The target is the putative transcriptional regulatory protein pdtaR from Rhodobacterales.

Target sequence, possibly a single domain: MVSAQGDSRADDTRNTSRPTRVLVVEDEALIGMDLVMTLESWGYVADGPHKNCDQAISALTSFEPDIGILDVNLGRDKTSRPIATEMSRLEIPYLFLTGYSASQTAEDDVLRHAPLLGKPVNHMELRRALLDLVPDRSD

Starting nanobody, numbered sequentially along the chain: QVQLQESGGGLVQAGGSLRLSCAASGSRISGYNTTWYRQAPGKQREWVATMFMLGEILYASSVEGRFTLSRDNAKNTVYLQMNSLKPEDTAVYYCNLVRLNRDYWGQGTQVTVSS

Co-folded model of the target and the binder:
């Protein structure tokens, strides 16, 4: 007779794995919702999608993200530069998503400050970038 | 501390080629966006090309098709291959590494293209 229930060990876990909080800034709803669901499937807490910088900047206080995923273009010639600038000032890491290599990178130096991923987003590359950028990975 | 050493500059005839190197120490270069800028005397610093840490590469329109970025992770070095050089490419070329708020610059290497 085998008693294979070996779960009597209490979870003595110093909970060292608080979920990383990810701000998502994306004006296209289907893309943004796909990102949020993907992040949540990886164990992150996601806030968004935020369609514009005003909403995203408000979330810096209310959500307190650890990291941001920022679409470069937010429609109607608007960009995520304002939220990227504020996140840089607050020393919150972020990366950009872009749908095309646009000539605006020659005129907009803010894109050169952060990692950049092309759309459609490769999930393996995104996950690796997030793990690399999280501040608690100083080892 | 991240330190950058540019090399490979010099004097070259128009139509010629040079390869600039940006060698990093103190951190892995692949963990940064690597940008080349150039500055001619009396002019503003001009963006030339960027290799983003995740693999995207962008070039200024004035150099696209003539300049190529590449990276050798084993040597911790980014290269700028410059072909079909023109006198207007004459400048001091600077390597810059950026990862968000971490921003490092080399001392620059002179490129002079004679006509």
């Amino acid at each position: 007779m085998v008693s294979a229930q070996g779960d009597s060990r209490a979870d003595d876990t110093r909970n060292t794995s608080r979920p990383t909080r990810v701000l998502v800034v994306e004006d296209e709803a289907l893309i943004g919702m796909d990102l949020v669901m993907t992040l949540e499937s990886w164990g992150y807490v996601a806030d968004g999608p935020h369609k514009n910088c005003d909403q995203a900047i408000s979330a810096l206080t209310s959500f307190e993200p650890d990291i941001g995923i920022l679409d470069v273009n937010l429609g109607r010639d608007k960009t995520s530069r304002p939220i990227a600038t504020e996140m840089s000032r607050l020393e919150i890491p972020y990366l950009f998503l872009t749908g095309y290599s646009a000539s605006q990178t020659a005129e907009d130096d803010v894109l050169r400050h952060a990692p950049l991923l092309g759309k459609p987003v490769n999930h393996m590359e995104l996950r690796r970038a997030l793990l690399d950028l999280v501040p608690d990975r100083s080892d | 501390q991240v330190q950058l050493q540019e090399s490979g500059g010099g004097l070259v005839q128009a139509g010629g080629s040079l390869r600039l190197s940006c060698a990093a120490s103190g951190s892995r270069i692949s963990g940064y966006n690597t940008t080349w800028y150039r500055q001619a005397p009396g002019k503003q610093r001009e963006w030339v090309a960027t290799m983003f840490m995740l693999g995207e590469i962008l070039y200024a329109s004035s150099v696209e098709g003539r300049f190529t970025l590449s990276r050798d992770n084993a040597k911790n070095t980014v290269y700028l291959q410059m072909n079909s050089l023109k006198p207007e490419d004459t400048a001091v070329y600077y390597c810059n590494l950026v990862r968000l708020n971490r921003d490092y610059w080399g001392q620059g290497t002179q490129v002079t293209v004679s006509s």

All structures and outcomes here come from computer prediction, so real binding may differ.

## Trial 1

What does L54->Y + E56->I, in the binder's CDR2, do to the starting design?

Result: The modelled interface improves. Y54 keeps leucine's packing on target P115, L117 and A129 and adds a hydrogen bond to D132, while binder R99 loses its salt bridge to that aspartate. I56 reaches target L117 as well as L116, and probably suits these strand leucines better than a charged glutamate. This design becomes the parent, the best so far and the basis for comparison.

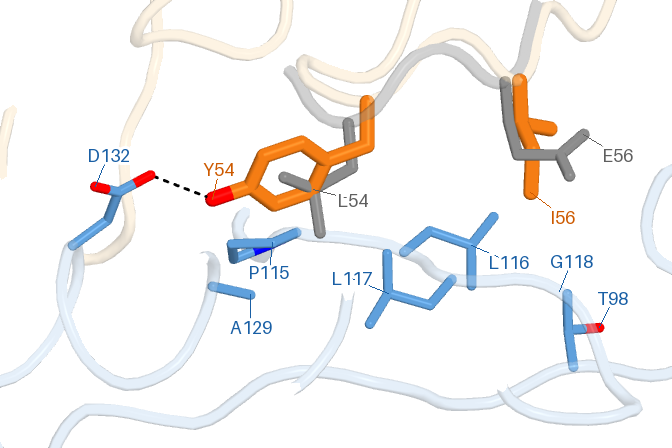
L54->Y + E56->I near target P115, L116, L117, A129 and D132, with old side chains gray, new ones orange and target residues blue. Each close-up shows one of several predicted models, with close polar atoms joined by dashes; a bond that most other predictions lack is treated as absent in the text.

## Trial 2

How does the parent respond to N33->D in CDR1 + F52->V in CDR2?

Result: The modelled interface deteriorates sharply, and no reliable pose emerges. In the parent, N33 hydrogen-bonds to the backbone of target R112 and A114, and F52 lies against L111, R112 and L116. Aspartate lacks asparagine's hydrogen-bond donor and valine fills less space, so either could be responsible.

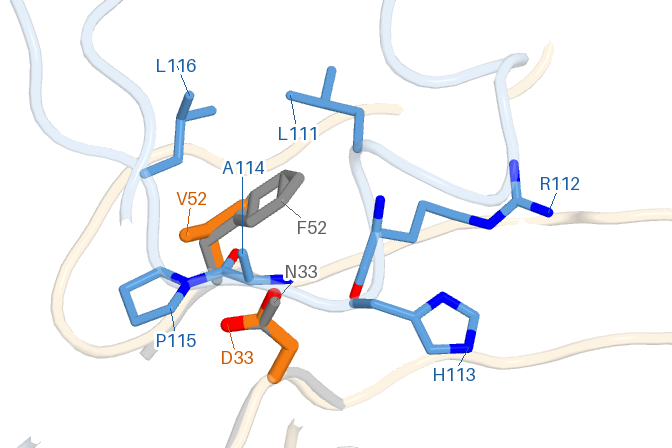
N33->D + F52->V, overlaid on the parent's pose, near target L111 through L116.

## Trial 3

What follows from I56->S in CDR2 + V98->I in CDR3?

Result: There is a large deterioration in the modelled interface. S56 only grazes target L116, where isoleucine covered both L116 and L117. I98 rests on target H113 as valine did. Lost hydrophobic packing at 56 is the likelier cause, though the changes are not separated.

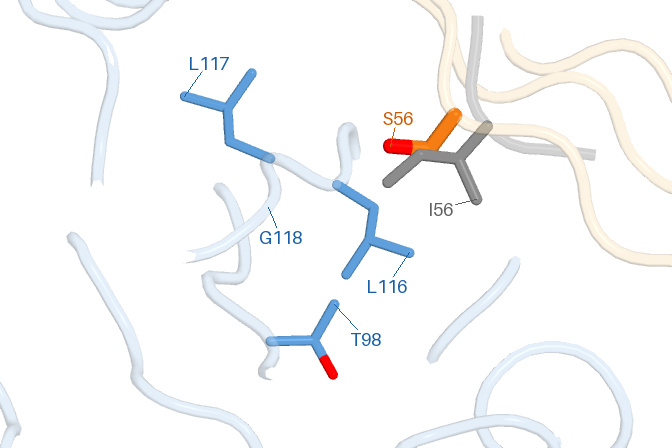
I56->S beside target T98, L116, L117 and G118.

## Trial 4

How does L100->M + N101->S fare in CDR3?

Result: The modelled interface deteriorates. M100 keeps the backbone hydrogen bond with target H113 and the packing on P93 and A114, but trades Y94 for L133. S101 gives up asparagine's faint contact with target S88 and E91. Either loss may contribute.

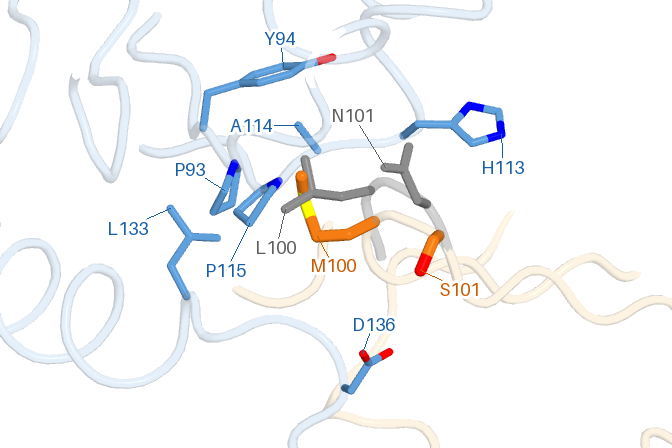
L100->M + N101->S near target P93, Y94, H113, A114 and L133.

## Trial 5

What about L100->S alone?

Result: Here too the modelled interface deteriorates. Serine only brushes target H113, losing the backbone hydrogen bond and leucine's packing on P93, Y94 and A114. Binder R99 also loses its bond to the D132 backbone. A small polar side chain seems unable to hold the loop against this nonpolar patch.

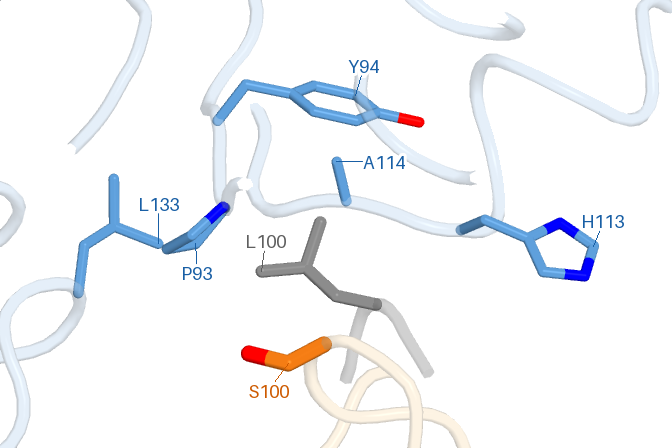
L100->S near target P93, Y94, H113 and A114.

## Trial 6

What does T50->D do in CDR2?

Result: The modelled interface deteriorates greatly. Threonine hardly meets target R112, whereas aspartate packs against it and forms a salt bridge. Binder Y37 meanwhile loses its hydrogen bond and packing with R112. The contacts do not fully explain the drop, but stripping water from a charged group may cost more than the salt bridge returns.

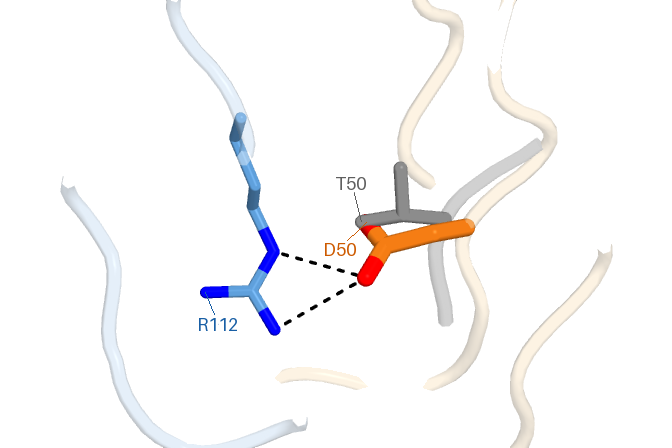
T50->D beside target R112.

## Trial 7

How does T50->Q + L58->I play out in CDR2?

Result: The modelled interface stays about the same, so the parent is kept. Q50 packs on target R112 and hydrogen-bonds to its backbone, and I58 adds R112 to leucine's contacts with A102 and A106. Binder M53, R99 and L100 gain packing, while R99 loses its bond to the D132 backbone. Y37 again lets go of R112, so that loss alone is unlikely to explain trial 6.

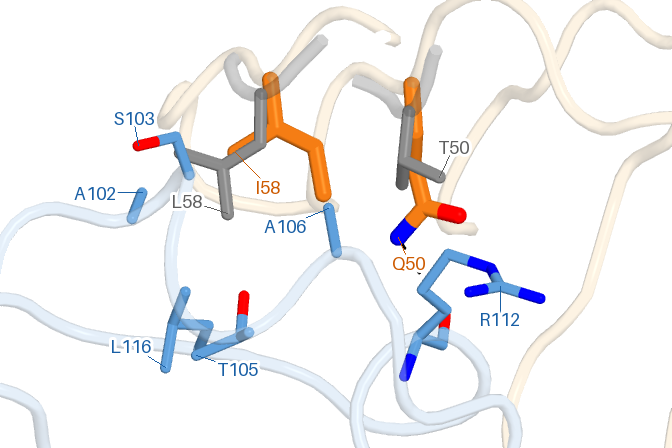
T50->Q + L58->I near target A102, A106 and R112.

## Trial 8

What happens with Y54->L, a return to the starting residue?

Result: The modelled interface holds level, and Y54 stays. Leucine retains target P115 and L117 but loses A129 and the hydrogen bond to D132. Binder R99 regains its salt bridge to D132, perhaps compensating, and F52 picks up A106. This points to E56->I as the main source of the gain in trial 1.

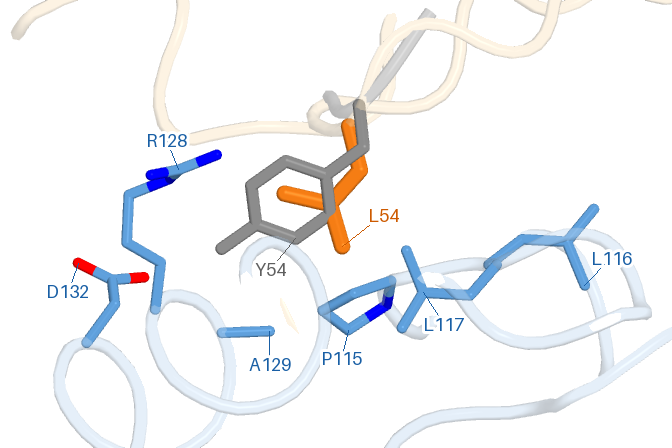
Y54->L near target P115, L117, A129 and D132.

## Trial 9

What comes of N33->D + I56->V?

Result: The modelled interface deteriorates severely, with no dependable placement of the binder. Valine is just one carbon short of the isoleucine that covers target L116 and L117. Suspicion falls more on D33, shared with trial 2, which cannot donate asparagine's hydrogen bonds to the target backbone.

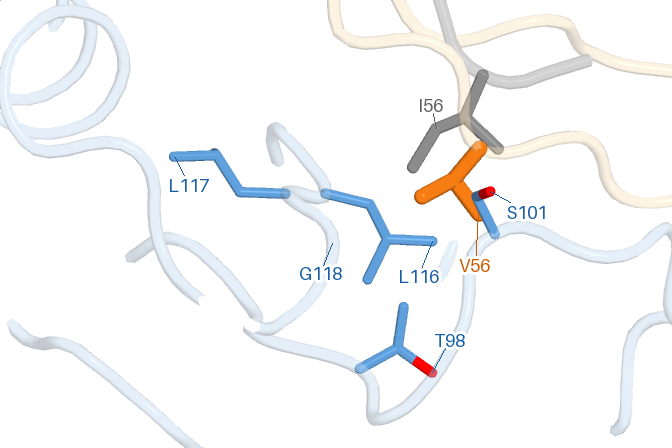
I56->V near target L116, L117 and G118.

## Trial 10

What is the effect of L58->A in CDR2?

Result: The modelled interface improves, and this design becomes the parent. Leucine touches target A102 and A106, alanine only A102. Binder F52 now reaches A106, and L100 gains P115. Less bulk at 58 may let the binder settle closer to this helical surface.

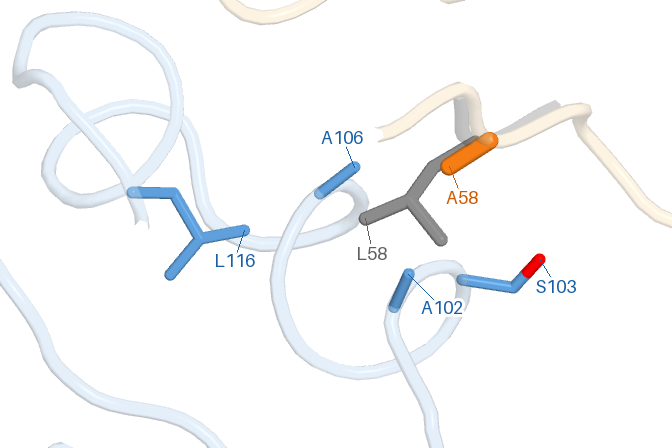
L58->A near target A102, S103 and A106.

## Trial 11

How does the parent take F52->L + L100->F?

Result: The deterioration in the modelled interface is large, and the pose becomes uncertain. In the parent, F52 packs on target A106, R112 and L116, and L100 on P93, Y94, A114 and P115. Both sites stay hydrophobic, so shape may matter, but the fault cannot be assigned to either.

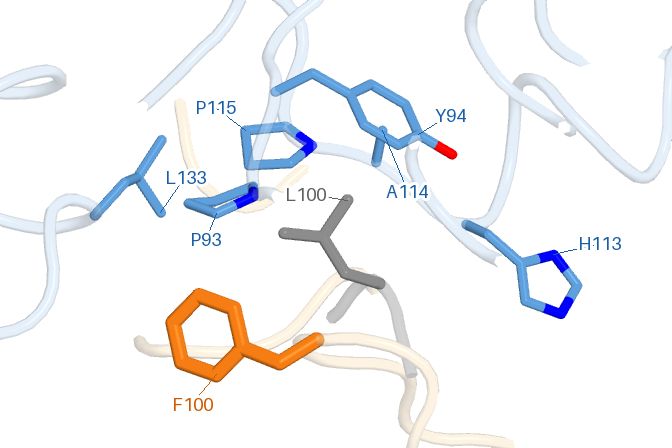
L100->F, overlaid on the parent's pose, near target P93, Y94, A114 and P115.

## Trial 12

What does F52->Y + Y54->G bring to CDR2?

Result: The modelled interface deteriorates. Y52 keeps phenylalanine's partners, but G54 gives up the packing on target P115 and A129 and the bond to D132, only skimming L116 and L117. Binder L100 also loses P115, and N101 loses a hydrogen bond to the S88 backbone. The missing side chain at 54 is the more plausible cause.

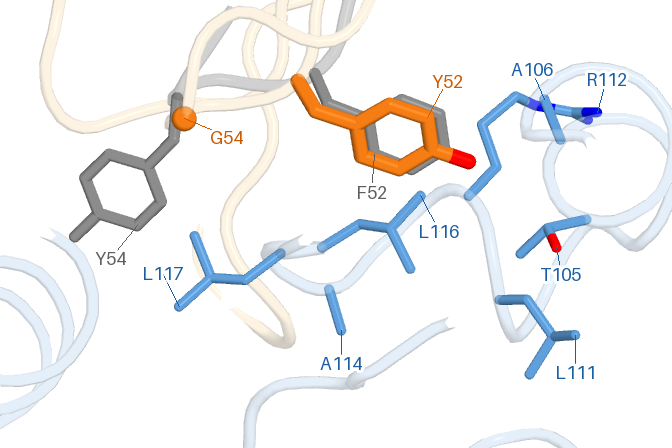
F52->Y + Y54->G near target A106, R112, L116 and L117.

## Trial 13

Where does N101->T in CDR3 lead?

Result: The modelled interface is essentially unchanged, and N101 is retained. Asparagine hydrogen-bonds to the backbone of target S88, which threonine only grazes. That bond appears to contribute little.

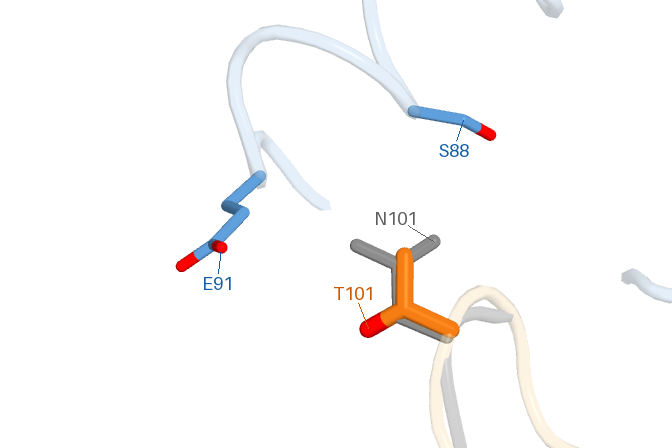
N101->T near target S88 and E91.

## Trial 14

What happens with N33->D + R99->G?

Result: The modelled interface deteriorates heavily, leaving no trustworthy pose. R99 has only light contact with target H113 and L133 in the parent, although glycine could loosen CDR3. All three designs carrying D33 lose their pose, which implicates the loss of N33's bonds to the target backbone, though D33 is never tested alone.

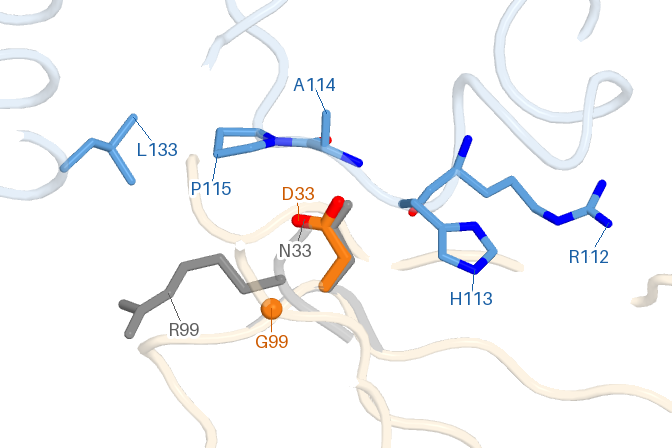
N33->D + R99->G, overlaid on the parent's pose, near target R112, H113, A114 and L133.

## Trial 15

How does F52->W + L100->V compare with the parent?

Result: The modelled interface deteriorates by a wide margin. W52 keeps phenylalanine's contacts, adds target P115 and hydrogen-bonds to the backbone of L111 and A114. V100, however, retains only P93 and loses the backbone bond with H113. Binder N101 shifts from S88 to E91, and R102 gains a salt bridge to target D136. The losses at 100 may outweigh these gains, or tryptophan may itself strain the fit.

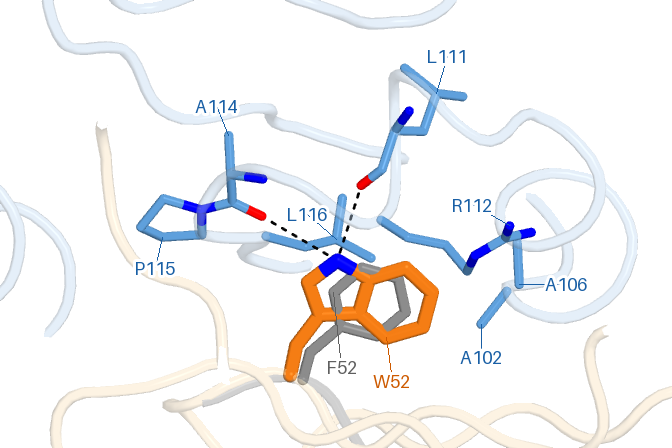
F52->W near target A106, L111, R112, A114, P115 and L116.

## Trial 16

What does R28->T do in CDR1?

Result: No real difference appears in the modelled interface, so the parent stands. Neither side chain makes lasting contact with the target, which fits a position outside the interface.

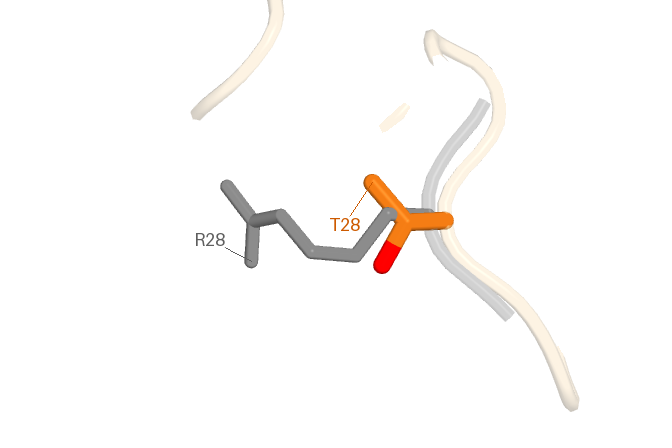
R28->T, with no target residue close enough to draw.

## Trial 17

What is the outcome of F52->P + L100->T?

Result: The modelled interface deteriorates drastically, and the binder has no reliable placement. Proline removes the ring that lies on target A106, R112 and L116 and may distort CDR2. Threonine is shorter and more polar than the leucine facing target P93 and Y94. Either could be enough.

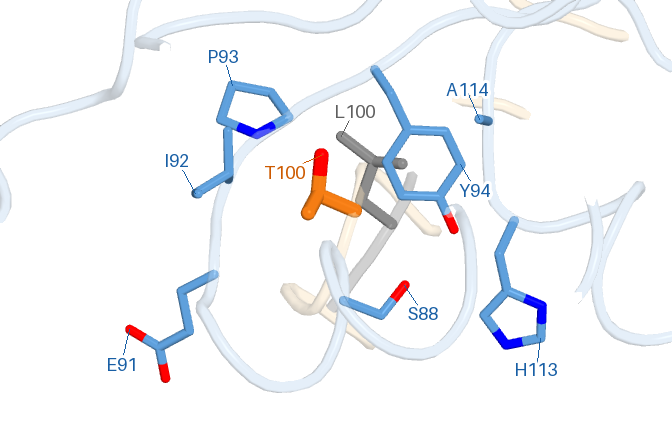
L100->T, overlaid on the parent's pose, near target P93, Y94, H113 and A114.

## Trial 18

How does T35->A in CDR1 + L100->Y in CDR3 fare?

Result: The modelled interface improves, and both changes are kept. Y100 preserves leucine's packing and backbone bond with target H113, and adds hydrogen bonds to H113 and the Y94 backbone. A35 drops threonine's faint contact with R112. Binder Y37 and W47 also leave R112, while W47, T50 and F52 gain target S103, A106 and T105, respectively. Tyrosine's mix of ring and hydroxyl plausibly suits its site, but the smaller residue at 35 may also help the binder reseat.

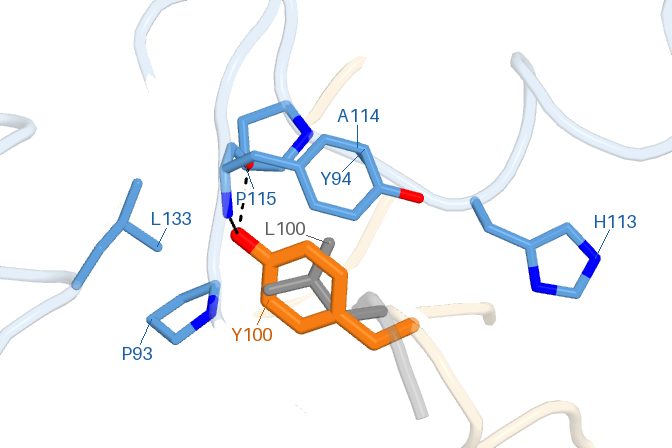
L100->Y near target P93, Y94, H113, A114 and P115.

## The best design

The design from trial 18 is the best overall. It carries T35->A + L54->Y + E56->I + L58->A + L100->Y, and its modelled interface is confidently predicted and far better than the starting one.

Final sequence: QVQLQESGGGLVQAGGSLRLSCAASGSRISGYNTAWYRQAPGKQREWVATMFMYGIIAYASSVEGRFTLSRDNAKNTVYLQMNSLKPEDTAVYYCNLVRYNRDYWGQGTQVTVSS

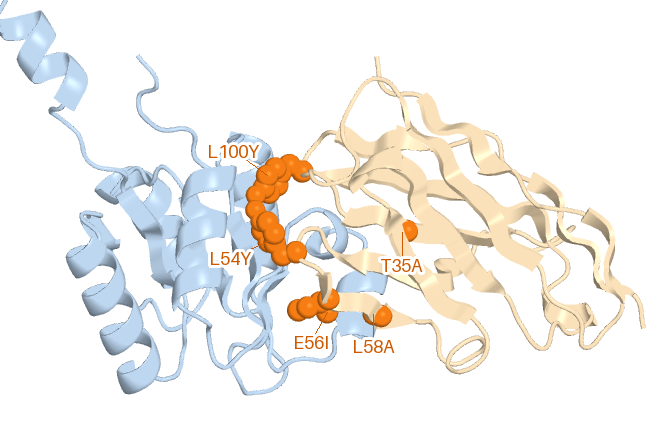
The whole final complex, with the target pale blue, the binder pale orange and the side chains that differ from the start as orange spheres.

## What this target wants

The predictions favor a binder that covers the target's stretch from R112 to L117 with hydrophobic packing and backbone hydrogen bonds. On the binder, that means asparagine at 33 for the backbone of R112 and A114, phenylalanine at 52 against A106 and L116, tyrosine or leucine at 54 over P115 and L117, and isoleucine at 56 on L116 and L117. Position 100 does well with leucine on the target's P93, Y94 and A114 patch, and best with tyrosine, tested only alongside A35. Alanine is favored over leucine at 58, facing the target's A102 helix. In the final model, binder N96 and D103 hold target R112 through a hydrogen bond and a salt bridge, though neither is varied.

The predictions disfavor aspartate at 50, despite its salt bridge, and serine at 100. On the weaker evidence of paired changes, they also argue against aspartate at 33, nonaromatic residues at 52, glycine at 54, serine at 56 and other short side chains at 100. Positions 28 and 101 tolerate threonine. Added contacts alone do not ensure a better modelled interface, and trimming a side chain can help when it lets its neighbors pack.